Designing a Helical Minibinder Against a PadR-Family Regulator

The target is a PadR-family transcriptional regulator from Actinomycetes, and the site poses a mixed chemical problem. Greasy patches lie beside polar glutamines, an acidic residue and two arginines, and a flexible loop rich in small residues runs along one edge. A binder has to bury hydrophobic surface without leaving the polar and charged groups unsatisfied. Structures and binding changes alike are computed, by a model that judges predicted interfaces, and nothing here is measured.

Target sequence: MCGVSQDLSTTSYALLGLLVFDGSPSAGLTGYEVKQRADKTLRFYWVSPAMSQVYTELERLARTGLVSYTEEVAGQRRARRFTITACGQQRLQEWLAEPVESFPILKHPVALRLLMAGLVGPDRARTLLQDYLEQLAVRRQDLLEVRRSLGERAAVKYPAMVADWGLDYYDSEARIVQQLLDRLPSTG

Starting binder sequence: RRPTLEEEIEFFLNNISLLETFGIEGVRSAFAYFLAFNLYPGDPERLSAALDRADAYFDRLAR

Here is the predicted structure of the unmutated complex.
Amino acid sequence: MCGVSQDLSTTSYALLGLLVFDGSPSAGLTGYEVKQRADKTLRFYWVSPAMSQVYTELERLARTGLVSYTEEVAGQRRARRFTITACGQQRLQEWLAEPVESFPILKHPVALRLLMAGLVGPDRARTLLQDYLEQLAVRRQDLLEVRRSLGERAAVKYPAMVADWGLDYYDSEARIVQQLLDRLPSTG
Amino acid sequence: RRPTLEEEIEFFLNNISLLETFGIEGVRSAFAYFLAFNLYPGDPERLSAALDRADAYFDRLAR
């Protein structure tokens, strides 16, 4: 028993997960390395936190005993290397065994702006949707590269499932956006 | 000097709390994620070869 259970943010649990998968248990990860890994994985399905948020969350986890760190010099800068503790591992295991806390909420910035598009007119709405469609294509290509790098090995089945989910999501989004574009007045 | 693949496996296997918390198959999974996302991101040929080596090592422990 590692002490009193406290609610952690979902971002904190995601960071604990990244630390479980670190490449050198004796060395740990710097905040920058944690950010890099969040960029390669979490940004497609959750959020890759800003650097300042990564450090804030890691410091909170350290203060509560769920991670530990050592100090080291990296060039001319002092750096902390973080590792997950036994308590952090137990907390992550308990969280993974719990029911999901809430139903996913659609926080869609494009949909929100489209909701208000009557204030700016159909040309702005068309630009909004066309820009998003272009972003979807770029993001889909990025995720496809990740999916291809995993291959079909059983050992990476769950990351592959989540990547496939993300690809289907981007395809569905593109279909929705194209249908909405078709409903807008033609230029002219 | 960076650890070898086998040294990295041993670090995972010798992490007693990790092994007690997640079991041997959980440790195998964590190591596979390490290979896929940390050592060989974007390199499916090296990843596949490393996974073969890791699976062989873990399978020997299961005997």
């Amino acid at each position: 028993m590692c002490g009193v259970s406290q609610d952690l943010s979902t971002t904190s649990y995601a960071l604990l997960g990244l630390l479980v998968f670190d490449g050198s248990p004796s060395a740990g990860l710097t905040g920058y390395e944690v950010k890099q890994r969040a960029d390669k994985t979490l940004r497609f399905y959750w959020v890759s936190p800003a650097m300042s948020q990564v450090y804030t969350e890691l410091e909170r986890l350290a203060r509560t005993g769920l991670v530990s760190y050592t100090e080291e010099v990296a060039g001319q800068r002092r750096a902390r290397r973080f590792t997950i503790t036994a308590c952090g591992q137990q907390r992550l295991q308990e969280w993974l065994a719990e029911p999901v806390e809430s139903f996913p909420i659609l926080k869609h910035p494009v949909a929100l702006r489209l909701l208000m598009a009557g204030l700016v007119g159909p040309d702005r709405a068309r630009t909004l949707l066309q820009d998003y469609l272009e972003q979807l294509a770029v993001r889909r290509q990025d995720l496809l590269e990740v999916r291809r790098s995993l291959g079909e090995r059983a050992a990476v089945k769950y990351p592959a499932m989540v990547a496939d989910w993300g690809l289907d999501y981007y395809d569905s989004e593109a279909r929705i956006v194209q249908q909405l574009l078709d409903r807008l007045p033609s230029t002219g | 000097r960076r650890p070898t693949l086998e040294e990295e496996i041993e670090f995972f296997l010798n992490n007693i709390s990790l092994l007690e918390t997640f079991g041997i198959e959980g440790v195998r999974s964590a190591f596979a994620y390490f290979l896929a996302f940390n050592l060989y991101p974007g390199d499916p040929e090296r990843l596949s070869a490393a996974l073969d080596r890791a699976d062989a090592y873990f399978d020997r422990l299961a005997r």

The binder is a 63-residue bundle of four helices. In the starting model, its helix 1 places Phe12 on the target's Pro25. Helix 2 lies along the target's Gln89 and Gln93, helix 3 covers Phe21, Leu150 and Pro159, and helix 4 brings Asp52 and Asp55 to the target's Arg153 as salt bridges.

The opening candidate has tyrosine in place of Phe34, on helix 3. Consequence of the replacement: predicted binding is preserved, at about the same level, and the starting design remains the reference. Phe34 only grazes the target's Phe21, Asp22 and Gly23, and Tyr34 does the same. The added hydroxyl finds no steady partner, which probably explains why so little changes.

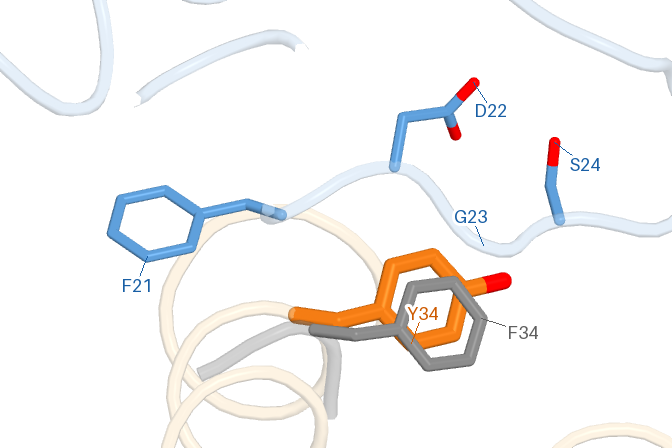
Tyrosine in place of the binder's Phe34, near Phe21, Asp22, Gly23 and Ser24 of the target; the old side chain is gray, the new one orange and the target's residues blue. These views use one predicted model apiece and draw its polar contacts as dashes; the text goes by what most predictions agree on, which may be fewer bonds.

The next candidate puts arginine in place of Phe12, on helix 1. Set against the best design so far, this variant is predicted to be a stronger binder of the target, and it is carried forward. Phe12 rests on the target's Pro25. Arg12 keeps that contact, and its side chain also hydrogen-bonds to the backbone of Gly23. The likely benefit is a polar group that can satisfy the loop while the rest of the chain still covers the proline.

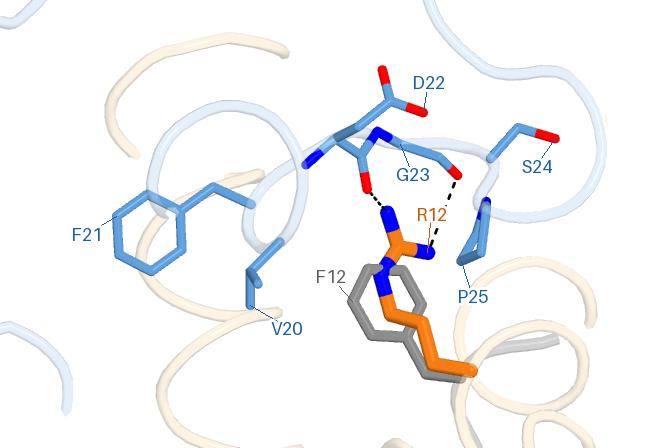
Arginine in place of the binder's Phe12, beside Gly23 and Pro25 of the target.

On helix 3, a candidate carries methionine in place of Phe37. Against the target, this form is predicted to perform better than the best design so far, and it becomes the new reference. Phe37 packs on the target's Thr41 and Pro159, while Met37 packs on Lys40, Val146 and Leu150, and its backbone hydrogen-bonds to Lys40. A flexible, unbranched side chain may fit this greasy surface better than a rigid ring. Contacts also shift elsewhere: the binder's Glu8 now hydrogen-bonds to Ser24, Phe11 packs on Ser26, and Ser29 hydrogen-bonds to the backbone of Ala155, while Ala32 and Pro44 lose their contacts.

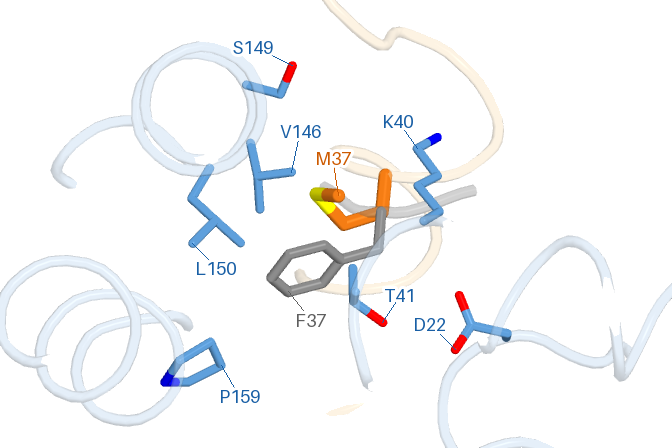
Methionine in place of the binder's Phe37, near Lys40, Val146 and Leu150 of the target.

Next comes phenylalanine in place of Asn38, the neighboring residue on helix 3. There is reason to expect that this replacement makes binding much weaker, so Asn38 stays. Asn38 packs on the target's Asp22 and Arg37 and hydrogen-bonds to both. Phe38 still packs on them, and on Thr41 as well, but makes neither hydrogen bond. The probable cost is that a nonpolar ring leaves two charged residues without a polar partner.

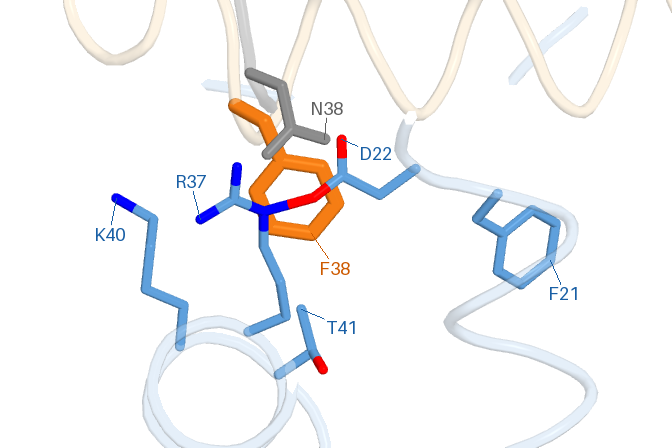
Phenylalanine in place of the binder's Asn38, facing Asp22, Arg37 and Thr41 of the target.

Position 34 is then tested with histidine in place of Phe34. The computed verdict is a loss, and phenylalanine is kept. His34 packs on the target's Asp22 just as Phe34 does, so the local contact does not explain the result. Histidine is smaller and more polar than phenylalanine or tyrosine, which may suit this spot less well. In the same model, helix 1 loses contacts from Glu8 to Ser24, Phe11 to Ser26 and Arg12 to Pro25.

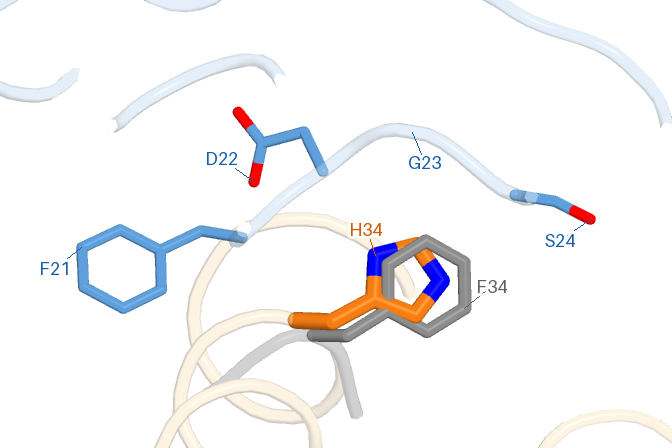
Histidine in place of the binder's Phe34, near Asp22 of the target.

On helix 2, a candidate has valine in place of Leu18. Consequence of the replacement: predicted binding is much weakened, and leucine stays. Both residues pack on the target's Gln89, and both make a hydrogen bond to it through their own backbone, so the listed contacts do not account for the drop. Valine is shorter than leucine, and lost reach is a plausible reason.

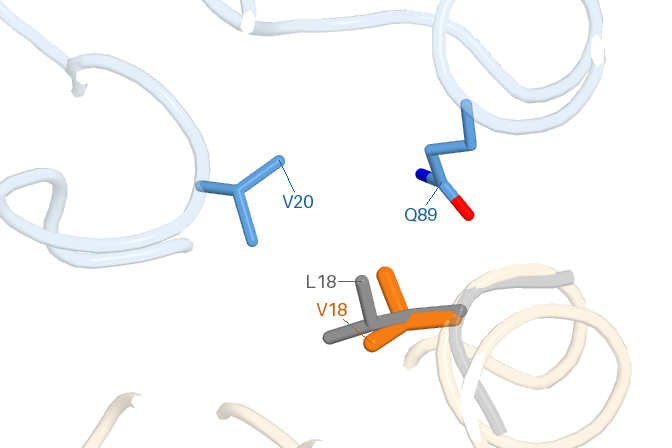
Valine in place of the binder's Leu18, near Val20 and Gln89 of the target.

Another helix 2 candidate has threonine in place of Ile16. Set against the best design so far, this variant is predicted to bind the target more strongly, and threonine is carried forward. Neither Ile16 nor Thr16 makes a steady contact with the target, so any benefit is presumably indirect. In the new model, the binder's Phe11 also packs on Pro25 and Tyr33 hydrogen-bonds to Thr41, but nothing shows how position 16 would cause this.

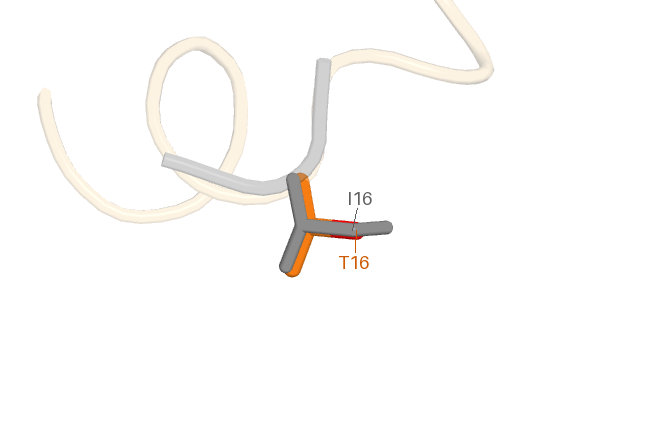
Threonine in place of the binder's Ile16, with no target residue close enough to be drawn.

Valine in place of Leu18 now returns, this time alongside Thr16. Against the target, this form is predicted to perform far worse than the best design so far, and Leu18 is retained. The model does not settle on a reliable placement for this variant, so there are no contacts to interpret. The result does agree with the earlier test of valine here.

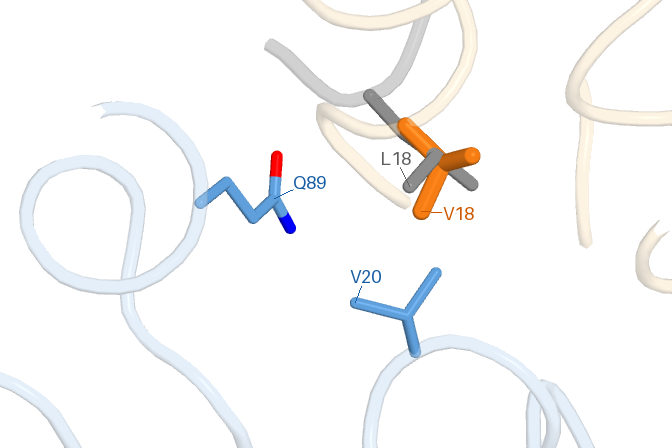
Valine in place of the binder's Leu18, in the design carrying Thr16, near Val20 and Gln89 of the target.

Histidine in place of Phe34 is also retried in the Thr16 background. There is reason to expect that it makes binding much weaker, and Phe34 stays. Phe34 packs on the target's Asp22 and Gly23. His34 gains a hydrogen bond to Asp22 but loses Gly23, and the contacts from Glu8, Phe11 and Arg12 to Ser24, Ser26 and Pro25 disappear again. One new polar contact apparently does not make up for a smaller, less greasy side chain.

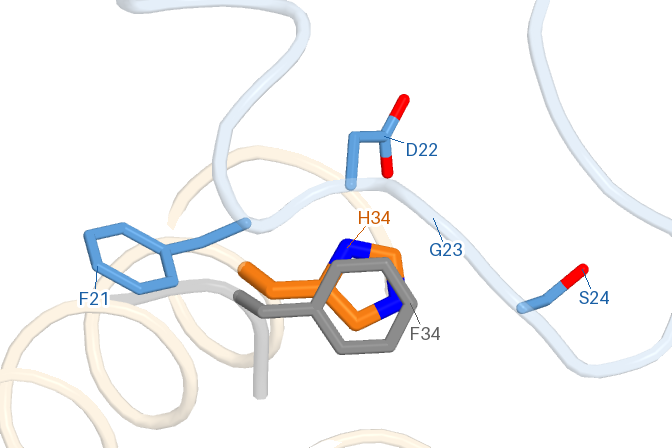
Histidine in place of the binder's Phe34, in the design carrying Thr16, near Asp22 and Gly23 of the target.

Phenylalanine in place of Asn38 gets a second test in the same background. The computed verdict is a large loss, so asparagine remains. As before, Phe38 packs on the target's Asp22, Arg37 and Thr41 but forms no hydrogen bond to Asp22 or Arg37. Extra greasy contact again seems a poor exchange for polar pairing. Hydrogen bonds from the binder's Glu8, Arg12 and Tyr33 are also missing from this model.

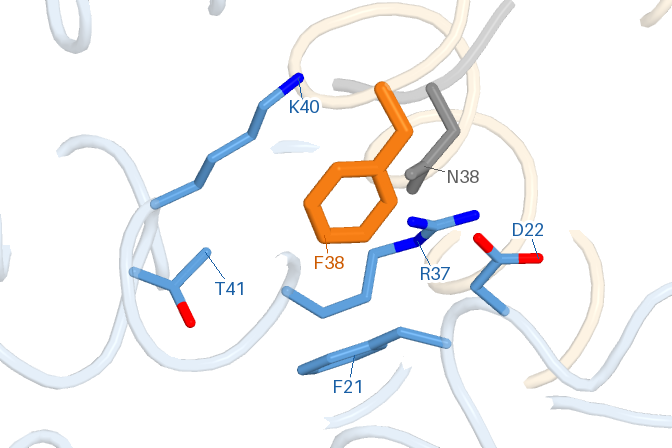
Phenylalanine in place of the binder's Asn38, in the design carrying Thr16, near Asp22, Arg37 and Thr41 of the target.

On helix 1, a candidate has glutamine in place of Glu8. Consequence of the replacement: predicted binding is much weakened, and glutamate is kept. Glu8 hydrogen-bonds to the target's Ser24, whereas Gln8 has no steady contact. Glutamine is similar in size and can still hydrogen-bond, so the missing negative charge may matter. Elsewhere, Arg12 no longer packs on Pro25, and the hydrogen bonds from Tyr33 to Thr41 and from Asn38 to Asp22 are lost.

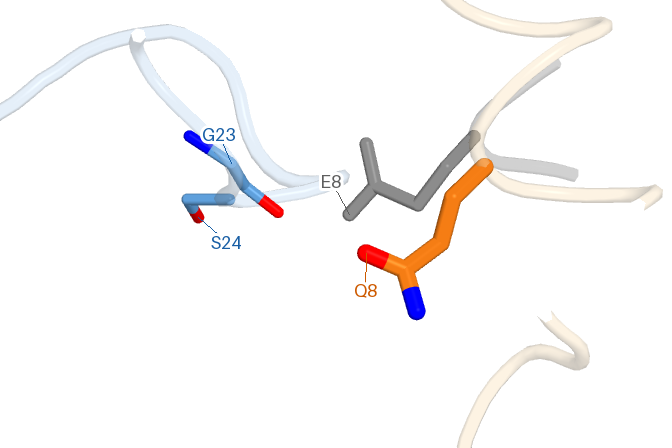
Glutamine in place of the binder's Glu8, near Gly23 and Ser24 of the target.

At the start of helix 3, isoleucine takes the place of Ser29. Set against the best design so far, this variant is predicted to be a far weaker binder of the target, and serine stays. The side chain of Ser29 hydrogen-bonds to the backbone of Ala155. Ile29 packs on Ala155 instead, but it has no polar group with which to replace that bond, a likely part of the cost.

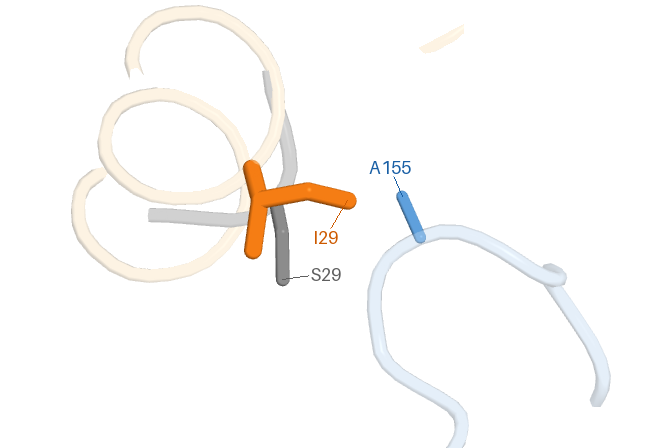
Isoleucine in place of the binder's Ser29, beside Ala155 of the target.

Back on helix 1, valine stands in place of Phe11. Against the target, this form is predicted to perform far worse than the best design so far, and phenylalanine is retained. Phe11 packs on the target's Pro25 and Ser26, while the smaller Val11 reaches only Pro25. Lost hydrophobic surface is the probable reason. The hydrogen bonds from Glu8 to Ser24 and from Tyr33 to Thr41 vanish as well.

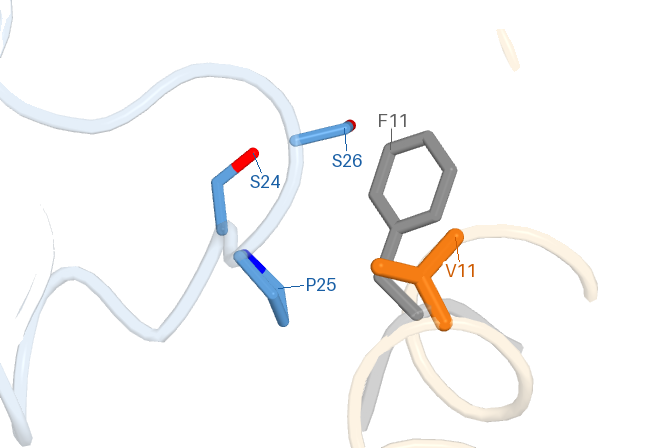
Valine in place of the binder's Phe11, near Pro25 and Ser26 of the target.

Position 18 is now tried with methionine in place of Leu18. There is reason to expect that this replacement makes binding to the target stronger, and it is carried forward. Met18 keeps the packing on Gln89 and the hydrogen bond from its own backbone to that residue, and it adds packing on Pro25. A longer, flexible side chain plausibly gives the extra reach that valine lacks.

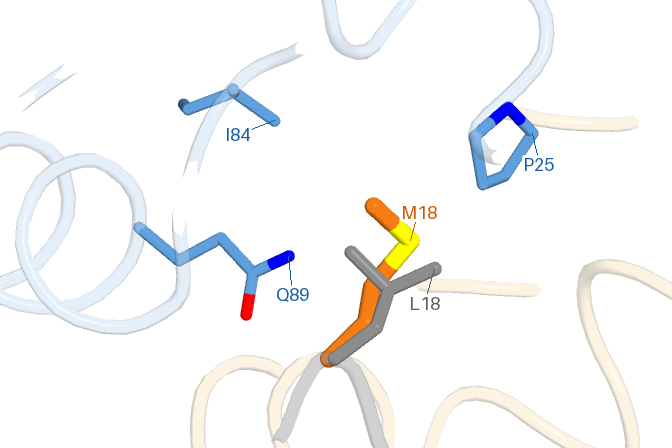
Methionine in place of the binder's Leu18, near Pro25 and Gln89 of the target.

At position 12, phenylalanine now takes the place of Arg12, restoring the residue found in the starting design. The computed verdict is a large loss, and arginine remains. Phe12 still packs on the target's Pro25, but the hydrogen bond to the backbone of Gly23 is gone, since phenylalanine has no polar group to make it. That mirrors the earlier change in the opposite direction.

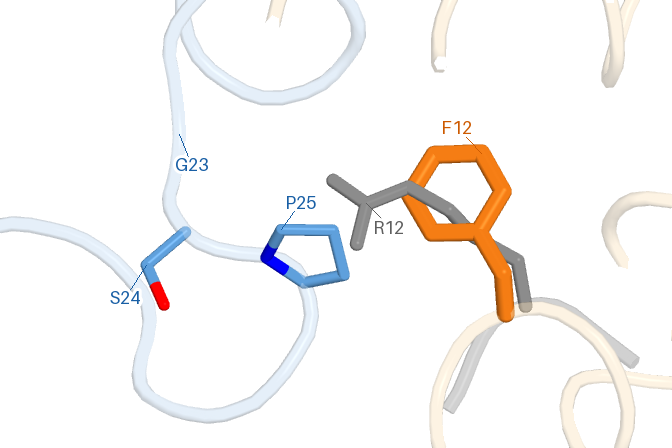
Phenylalanine in place of the binder's Arg12, near Gly23 and Pro25 of the target.

On helix 4, lysine stands in place of Ser48. Consequence of the replacement: predicted binding is weakened, and serine is kept. Ser48 hydrogen-bonds to the target's Arg153 through both its backbone and its side chain. Lys48 instead sets a positive charge close to the positive Arg153, and repulsion between them is the likely penalty.

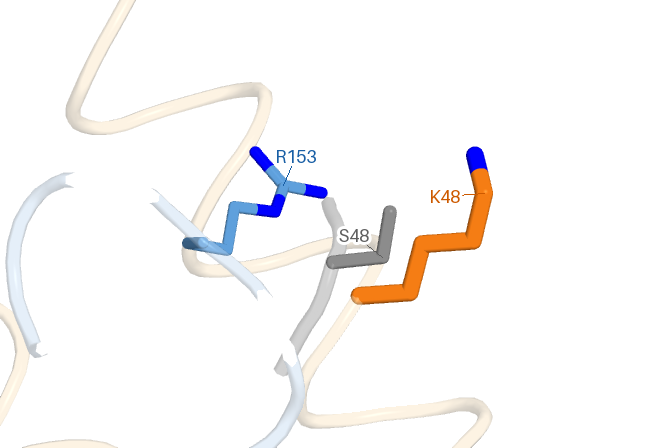
Lysine in place of the binder's Ser48, beside Arg153 of the target.

The best design overall therefore carries Arg12, Thr16, Met18 and Met37, and it is predicted to bind far better than the starting design.

Final binder sequence: RRPTLEEEIEFRLNNTSMLETFGIEGVRSAFAYFLAMNLYPGDPERLSAALDRADAYFDRLAR

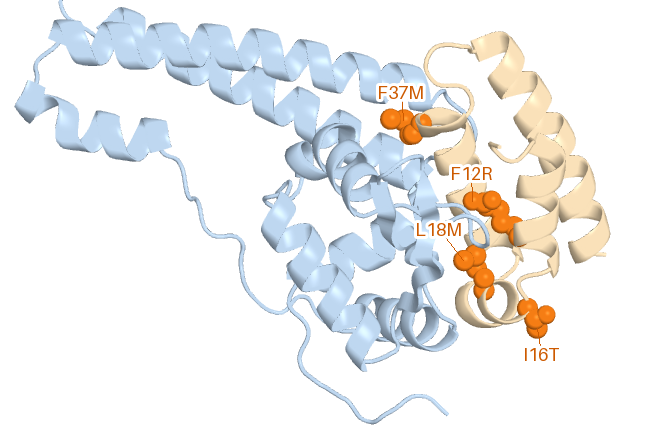
The whole final complex, with the target pale blue, the binder pale orange and the side chains that differ from the starting design shown as orange spheres.

What does this target want from a binder? Along its loop at Gly23 to Ser26, the predictions favor a large aromatic side chain at binder position 11, a glutamate at 8 and an arginine at 12, which pairs a hydrogen bond with cover for Pro25. Beside Gln89, position 18 favors a long, flexible, greasy side chain: methionine over leucine, and leucine over valine. Methionine is also favored over phenylalanine at 37, against Val146 and Leu150. Position 34 tolerates phenylalanine or tyrosine but not histidine.

The polar positions need equal care. Asn38 serves Asp22 and Arg37, and Ser29 serves the backbone of Ala155; greasy replacements at either are predicted to be costly. Near Arg153, the predictions favor keeping Ser48 and avoiding added positive charge, and the salt bridges of Asp52 and Asp55 fit that picture, although neither aspartate is varied here. Threonine at 16 is favored for reasons the contacts do not reveal. The broad advice is to match polar groups with polar partners, reach greasy surface with long or aromatic side chains, and not to trade a hydrogen bond for packing alone.